Biochemist: The target is an IrrE N-terminal-like domain-containing protein from Corynebacterium.

Target sequence: MTITTTDPEAYARENNIAVDDHHGGEKGRRHPDGSITLRSDLGPIARRCTLAHELGHHTYGHQPTANQVLHNRQERRADEYAARMLIDPDAYQEAEAQYGPHVGAIAWALGVTRHLVEVWRAMVHTTPHKITVRN

Starting binder: MSEARREAKERFRANLRRLAEGNLSPEEREAVLAEVFALMDAIGYPDDDPDGEELGEILRRILAR

The predicted pose of the binder on its target:
């Protein structure tokens, strides 16, 4: 059984969030009309993760801010949203069991960036108990 | 930095060729795969790296076999 909720472009289409491209600058942008643009030179994995991150900002209603503390919190929240959207906990457990210490291999197996794997791992570590390694 | 990354990509390609040839003992295959995964970390794959995407797809096909 496969339930695919990890395609951010399909999610955006289903929710009437316009997604387009831009050139240069940051990887993703949110616009006042609610649309998102992604830098046109991103590879498929980076595009997927960047869109999920911007959808996080969209979902939380984040507004641009000059307050660095608030900005950093918004970025963390958007990263956590993207990680939840794109990383299935069971798939992560299988990838970690197979690839162990190699974050790049886990990311490759899950089709996400290494950064989001690190975000996922940090989210698990906010509840400090032993993670039992199978055999 | 750029030269180290180029060297890591060359080693990655070489290891993929060894895996594709199928001439490796099980122990050799496991060692080559471990090095491939370590090289992915050194290259920064799969983050935005056009060469890394192609090489990763080749690896995916090899492992699906």
């Amino acid at each position: 059984m496969t339930i695919t909720t990890t395609d951010p472009e399909a999610y955006a289409r289903e929710n009437n969030i316009a997604v387009d491209d831009h050139h240069g600058g940051e990887k993703g942008r949110r616009h006042p009309d609610g649309s998102i643009t992604l830098r046109s030179d991103l590879g498929p994995i980076a595009r997927r993760c960047t869109l999920a991150h911007e959808l996080g900002h969209h979902t939380y209603g984040h507004q641009p801010t000059a307050n660095q503390v608030l900005h950093n919190r918004q970025e963390r929240r958007a990263d956590e949203y993207a990680a939840r959207m794109l990383i299935d906990p069971d798939a992560y457990q299988e990838a970690e069991a197979q690839y162990g210490p190699h974050v790049g291999a886990i990311a490759w197996a899950l089709g996400v960036t290494r950064h989001l794997v690190e975000v996922w791992r940090a989210m698990v570590h906010t509840t400090p108990h032993k993670i039992t390694v199978r055999n | 930095m750029s030269e180290a990354r180029r060297e890591a990509k060359e080693r990655f390609r070489a290891n993929l060729r060894r895996l594709a040839e199928g001439n490796l003992s099980p122990e050799e295959r496991e060692a080559v795969l471990a090095e491939v995964f370590a090289l992915m970390d050194a290259i920064g794959y799969p983050d935005d790296d056009p060469d890394g995407e192609e090489l990763g797809e080749i690896l995916r096909r090899i492992l699906a076999r």

Structural biologist: All structures and binding effects here are predictions from modelled interfaces, not measurements.

Biochemist: What does D47→W do in the binder's loop?

Structural biologist: Computed binding is essentially unchanged, so the starting design remains the template. The aspartate lies against target T113 and R114, forming a salt bridge with R114 and a hydrogen bond to its backbone. Tryptophan makes no lasting contact. Binder P46 also loses target A107 and R114, while binder Y45 gains target I45. The contacts don't explain why these losses cost nothing.

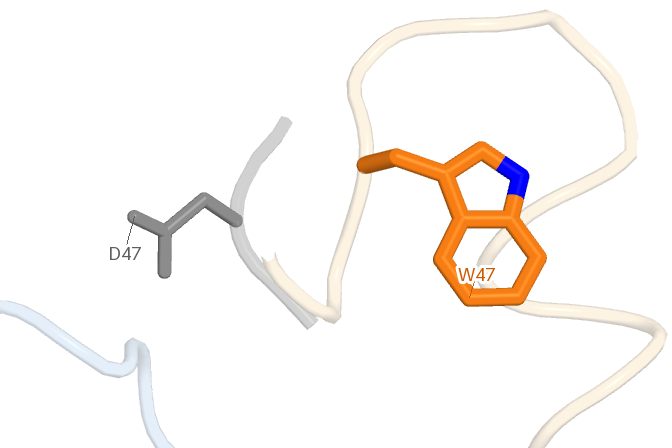
Binder D47→W, with the old binder laid onto the new pose and no target residue near enough to draw; close-ups show old side chains gray, new ones orange and target residues blue. Only one of the repeated predictions is pictured each time, with dashes for its possible hydrogen bonds; only those that persist from model to model count as bonds in the text.

Biochemist: And Y45→P, in the same loop?

Structural biologist: That variant ranks lower and is dropped. The tyrosine only grazes target G104 and R114, yet with proline the binder cannot be placed reliably. Proline restricts the backbone, so it may distort the loop.

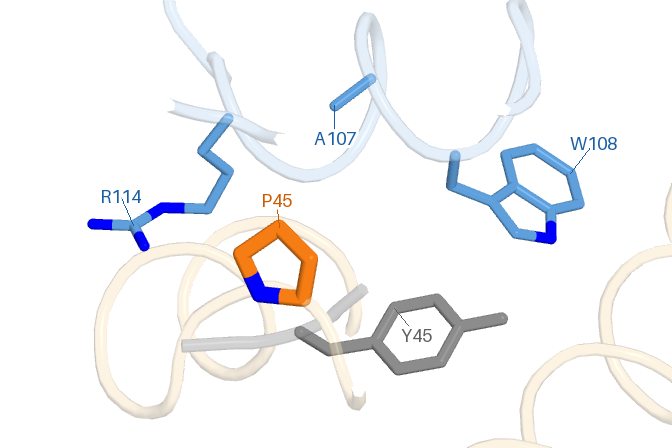
Binder Y45→P, laid onto the earlier pose, with target A107, W108 and R114.

Biochemist: What about F37→I, G44→A and L59→K together?

Structural biologist: Computed binding goes down sharply, and the template stays. Binder F37, in helix 2, rests against target Y99, H102 and A105. G44, in the loop, brushes target R114, and L59, in helix 3, leans on target W108. The variant's pose is uncertain. Losing an aromatic ring or putting a charge against tryptophan could hurt, but the effects can't be separated.

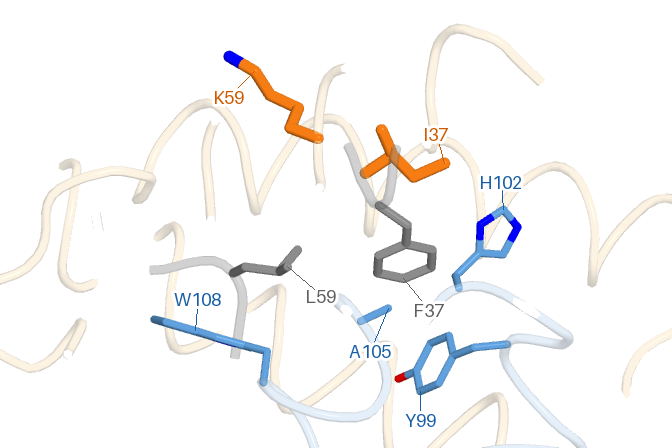
Binder F37→I and L59→K with target Y99, H102, A105 and W108.

Biochemist: How does A38→K fare in helix 2?

Structural biologist: It ranks about level and isn't kept. The alanine just reaches target H102, and lysine finds no regular partner. Binder L63 gains target Y99, while binder D41 and P46 stop nestling against target H102 and R114, respectively. Position 38 seems peripheral.

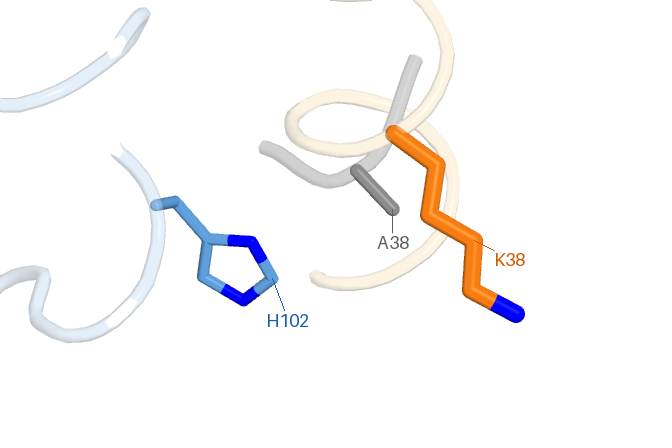
Binder A38→K with target H102.

Biochemist: What happens with R60→F in helix 3?

Structural biologist: Computed binding goes down, so arginine stays. It lies against target W108, and with phenylalanine no dependable pose emerges. An aromatic ring might seem a natural partner for tryptophan, but arginine's flexible chain and positive charge may suit this spot better.

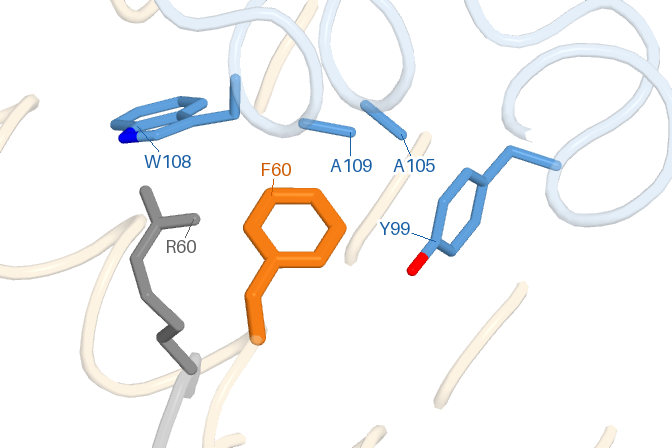
Binder R60→F with target Y99, A105, W108 and A109.

Biochemist: And the combination of I43→S, Y45→I and G56→Q?

Structural biologist: It ranks much higher and becomes the template. Neither loop position, 43 or 45, holds a steady contact afterwards. In helix 3, binder G56 hydrogen-bonds through its backbone to target W108, and glutamine keeps that bond while laying a side chain against the tryptophan.

Elsewhere, binder M40 gains contact with target G104 and a backbone hydrogen bond to target R114, and binder D47 bonds to the backbone of target H115. Binder P46 lets go of target I45, A107 and R114. Fuller coverage of the tryptophan and a resettled loop may both help, but no single mutation can take the credit.

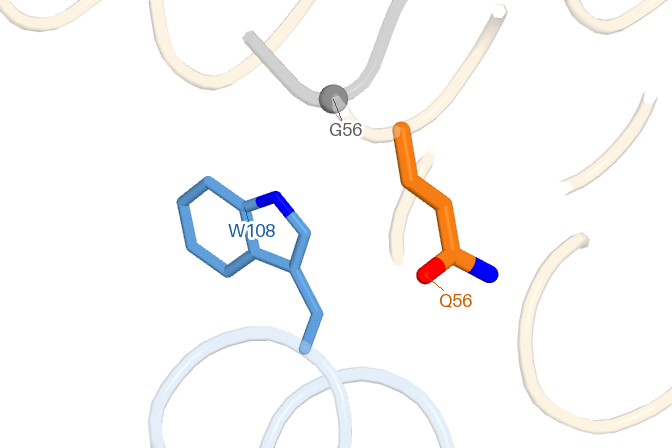
Binder G56→Q with target W108.

Biochemist: What does D48→S do to this template?

Structural biologist: Computed binding falls steeply, and the mutation is discarded. Binder D48, in the loop, now sits against target K27 and forms a salt bridge with target R39. With serine, the binder's position becomes doubtful. A short, neutral side chain probably can't replace a carboxylate beside these basic residues.

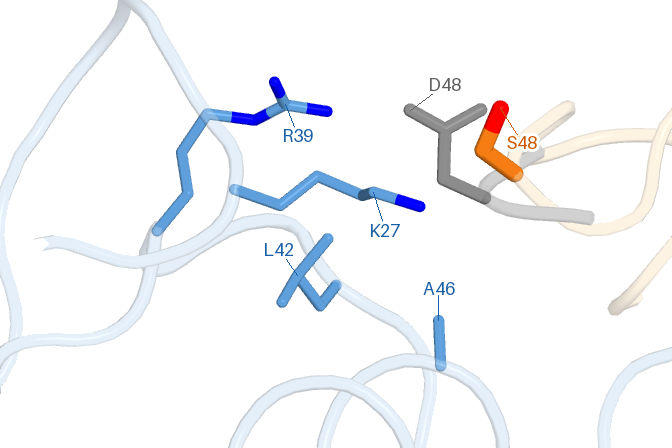
Binder D48→S with target K27, R39, L42 and A46.

Biochemist: How about R5→E, F37→P and Q56→R?

Structural biologist: Together they rank far lower, so none is kept. Binder R5, in helix 1, has no regular target partner, but F37 touches target Y99, H102, A105 and W108, and Q56 also meets that tryptophan. The variant has no trustworthy pose. Proline removes the ring and could disrupt helix 2, making it a suspect, though it isn't isolated.

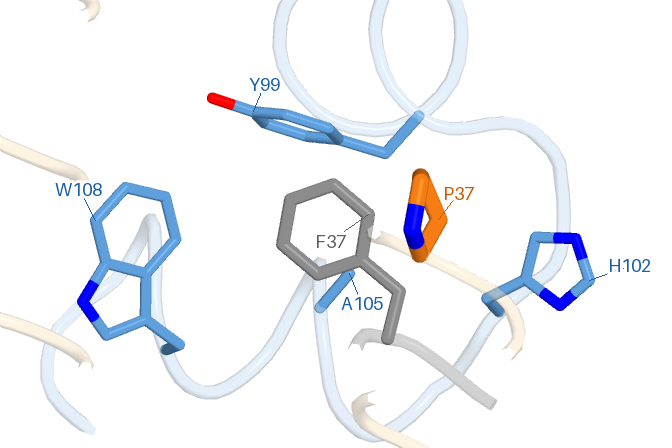
Binder F37→P with target Y99, H102, A105 and W108.

Biochemist: What comes of D47→E?

Structural biologist: A large drop in computed binding, so aspartate stays. Glutamate still touches target T113 and bonds to the backbone of target R114. It also forms a salt bridge with that arginine and reaches target I45. However, the snug fit against R114 and the hydrogen bond to target H115's backbone disappear. Binder D48 loses target K27 and R39, and binder E53 loses target G43. The extra methylene may shift the loop, which suggests that length matters in this template even when charge is preserved.

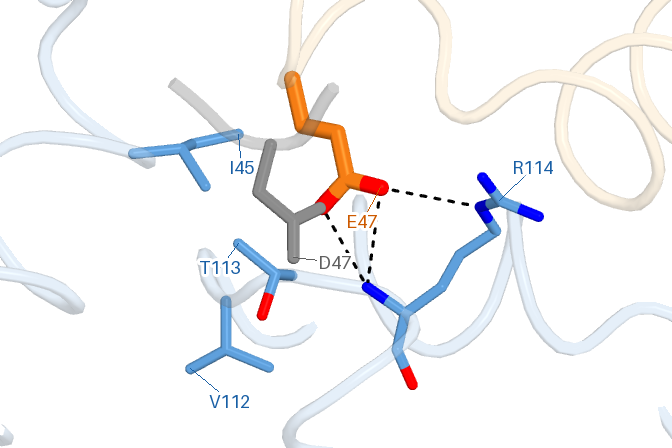
Binder D47→E, with the old binder laid onto the new pose, and target I45, V112, T113 and R114.

Biochemist: And V36→I in helix 2?

Structural biologist: Computed binding goes up, and this variant is the new template. Neither side chain consistently touches the target, so the contacts don't explain the gain. The larger isoleucine might improve the binder's own packing.

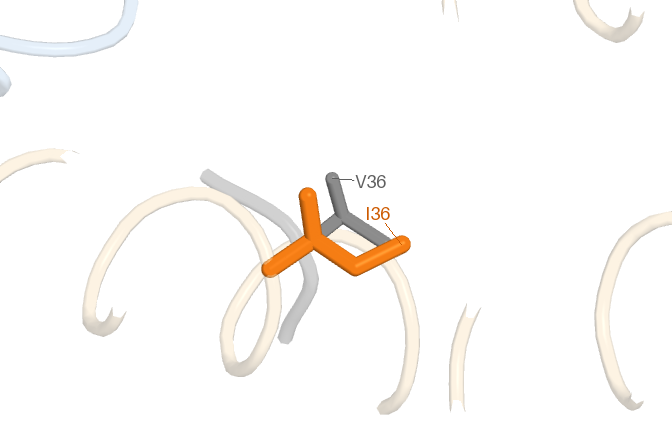
Binder V36→I, with no target residue near enough to draw.

Biochemist: What about D48→P, L59→M and R60→G together?

Structural biologist: The variant ranks much lower and is set aside. In the template, binder D48 engages target K27 and R39, while L59 and R60 lie against target W108, with R60 also bonding to its backbone. Afterwards the pose is unreliable. Losing the aspartate fits the serine result, but the helix 3 mutations could contribute too.

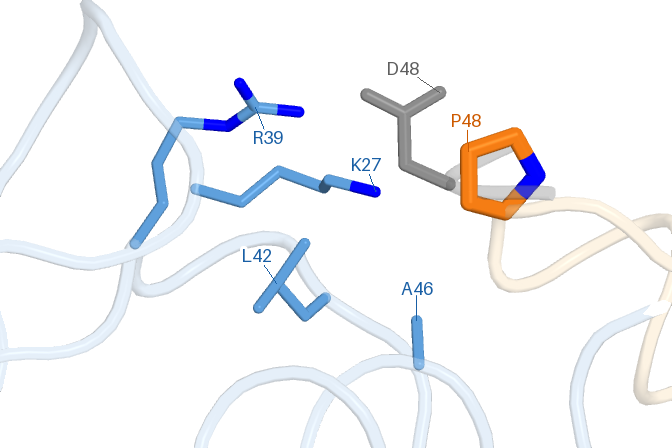
Binder D48→P with target K27, R39, L42 and A46.

Biochemist: Does A38→R change anything?

Structural biologist: Computed binding holds steady, and the template keeps alanine. Neither residue makes a persistent target contact. As with lysine, a long basic side chain seems tolerated here without adding anything.

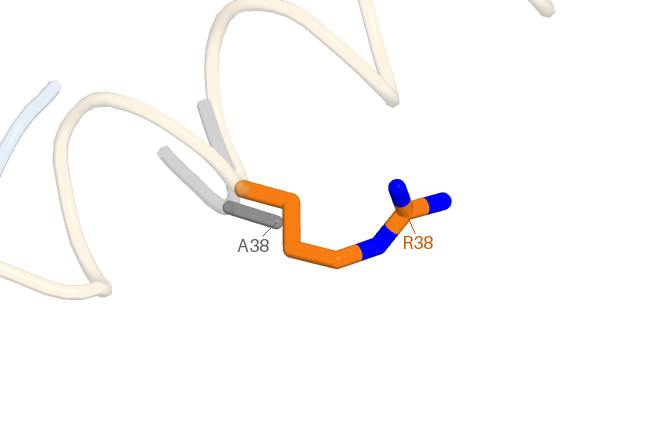
Binder A38→R, with no target residue near enough to draw.

Biochemist: What does E53→A do in helix 3?

Structural biologist: It ranks far lower, so glutamate stays. Binder E53 fits against target G43 and I45 and hydrogen-bonds to the backbone of target I45 and A46. With alanine, the placement is uncertain. A carboxylate suits the exposed backbone amides near the start of a helix, and a methyl group can't accept those bonds, which plausibly explains the loss.

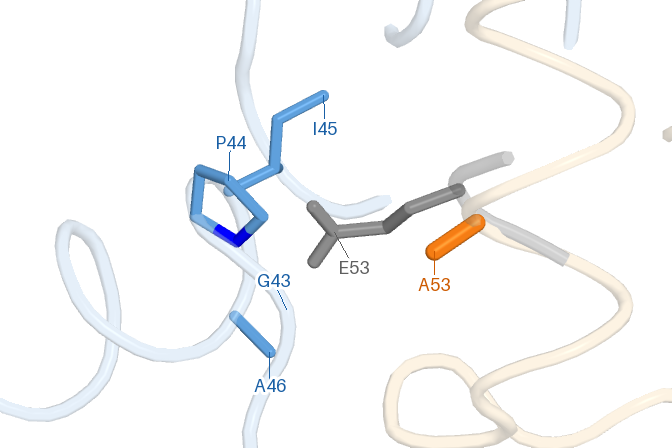
Binder E53→A with target G43, P44, I45 and A46.

Biochemist: And G52→Y, next door?

Structural biologist: This one ranks higher and takes over as the template. The glycine has no steady target contact, whereas tyrosine lies against target R114 and hydrogen-bonds to it. A ring with a hydroxyl offers arginine both a flat surface and a polar partner, the likely source of the gain.

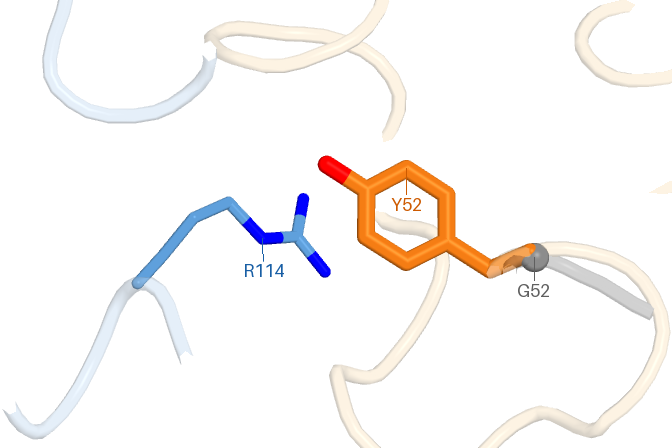
Binder G52→Y with target R114.

Biochemist: How does D47→M fare?

Structural biologist: Computed binding goes down a long way, and the template stands. The aspartate touches target T113, pairs with target R114's charge and bonds to the backbone of target R114 and H115. Methionine lacks the carboxylate for this, and its pose is unclear. Since tryptophan is tolerated in the starting design, the reliance on aspartate may arise only in the later templates.

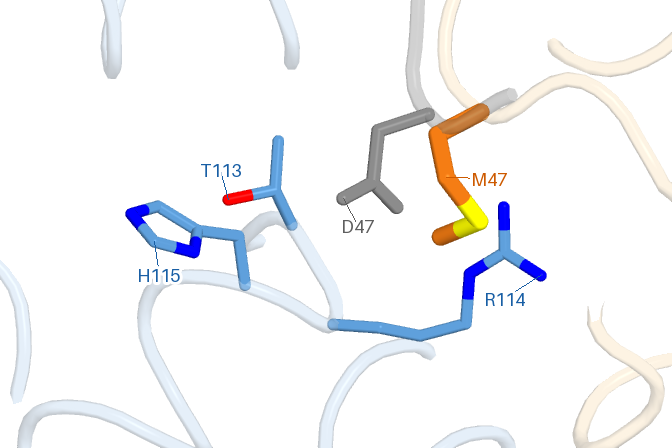
Binder D47→M, laid onto the earlier pose, with target T113, R114 and H115.

Biochemist: What happens with L59→G?

Structural biologist: The variant ranks much lower, so leucine stays. Binder L59 presses against target W108, which glycine scarcely reaches. The loss of hydrophobic contact probably matters, and glycine may also loosen helix 3.

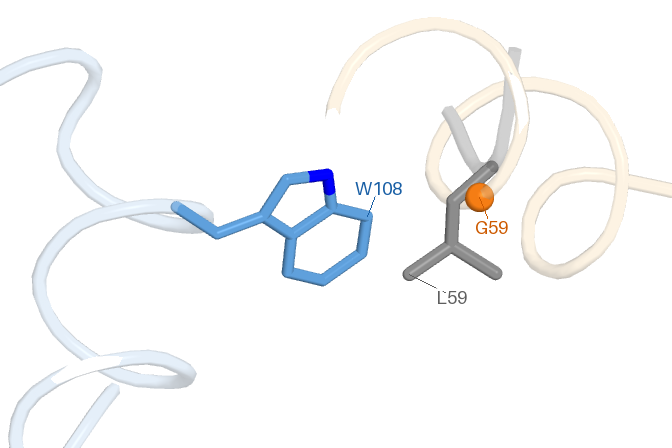
Binder L59→G with target W108.

Biochemist: Which design is best overall?

Structural biologist: The template carrying V36→I, I43→S, Y45→I, G52→Y and G56→Q. Its computed binding is far above that of the start, and its interface is predicted with confidence.

Final binder: MSEARREAKERFRANLRRLAEGNLSPEEREAVLAEIFALMDASGIPDDDPDYEELQEILRRILAR

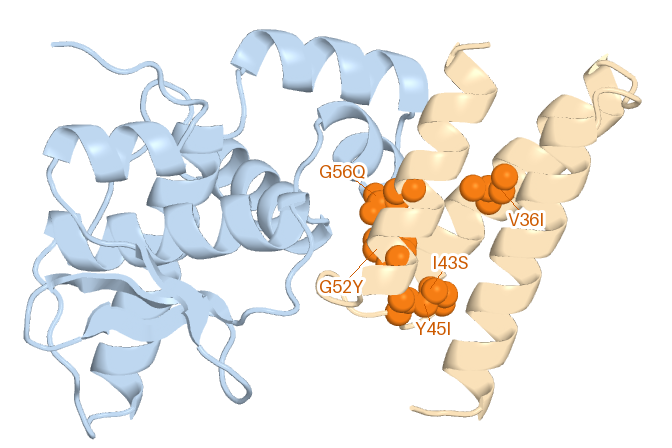
The whole final complex, with the target pale blue, the binder pale orange and side chains that differ from the start as orange spheres.

Biochemist: So what does this target want from a binder?

Structural biologist: The predictions favor broad coverage of target W108, using hydrophobic side chains at binder F37, M40, L59 and L63 and long polar ones at Q56 and R60. Binder F37's ring also spans target Y99, H102 and A105, although it is never changed alone.

They also favor surrounding target R114, with binder Y52 against it, D47 pairing with its charge, and the backbones of binder M40 and I45 hydrogen-bonding to it.

Acidic side chains supply the other anchors. Binder D47 needs aspartate's short reach in the later templates, where it bonds to the backbone of target R114 and H115. Binder D48 meets target K27 and R39, and binder E53 bonds to the backbone of target I45 and A46. Binder D41, never varied, bonds to target H102 and the backbone of target V103 and G104.

Away from the interface, isoleucine is preferred to valine at binder position 36, and a basic residue at 38 makes little difference. The predictions argue against lengthening or neutralizing binder D47 in the final interface, removing the carboxylates at 48 or 53, stripping the side chain from 59, and placing phenylalanine at 60 or proline at 45.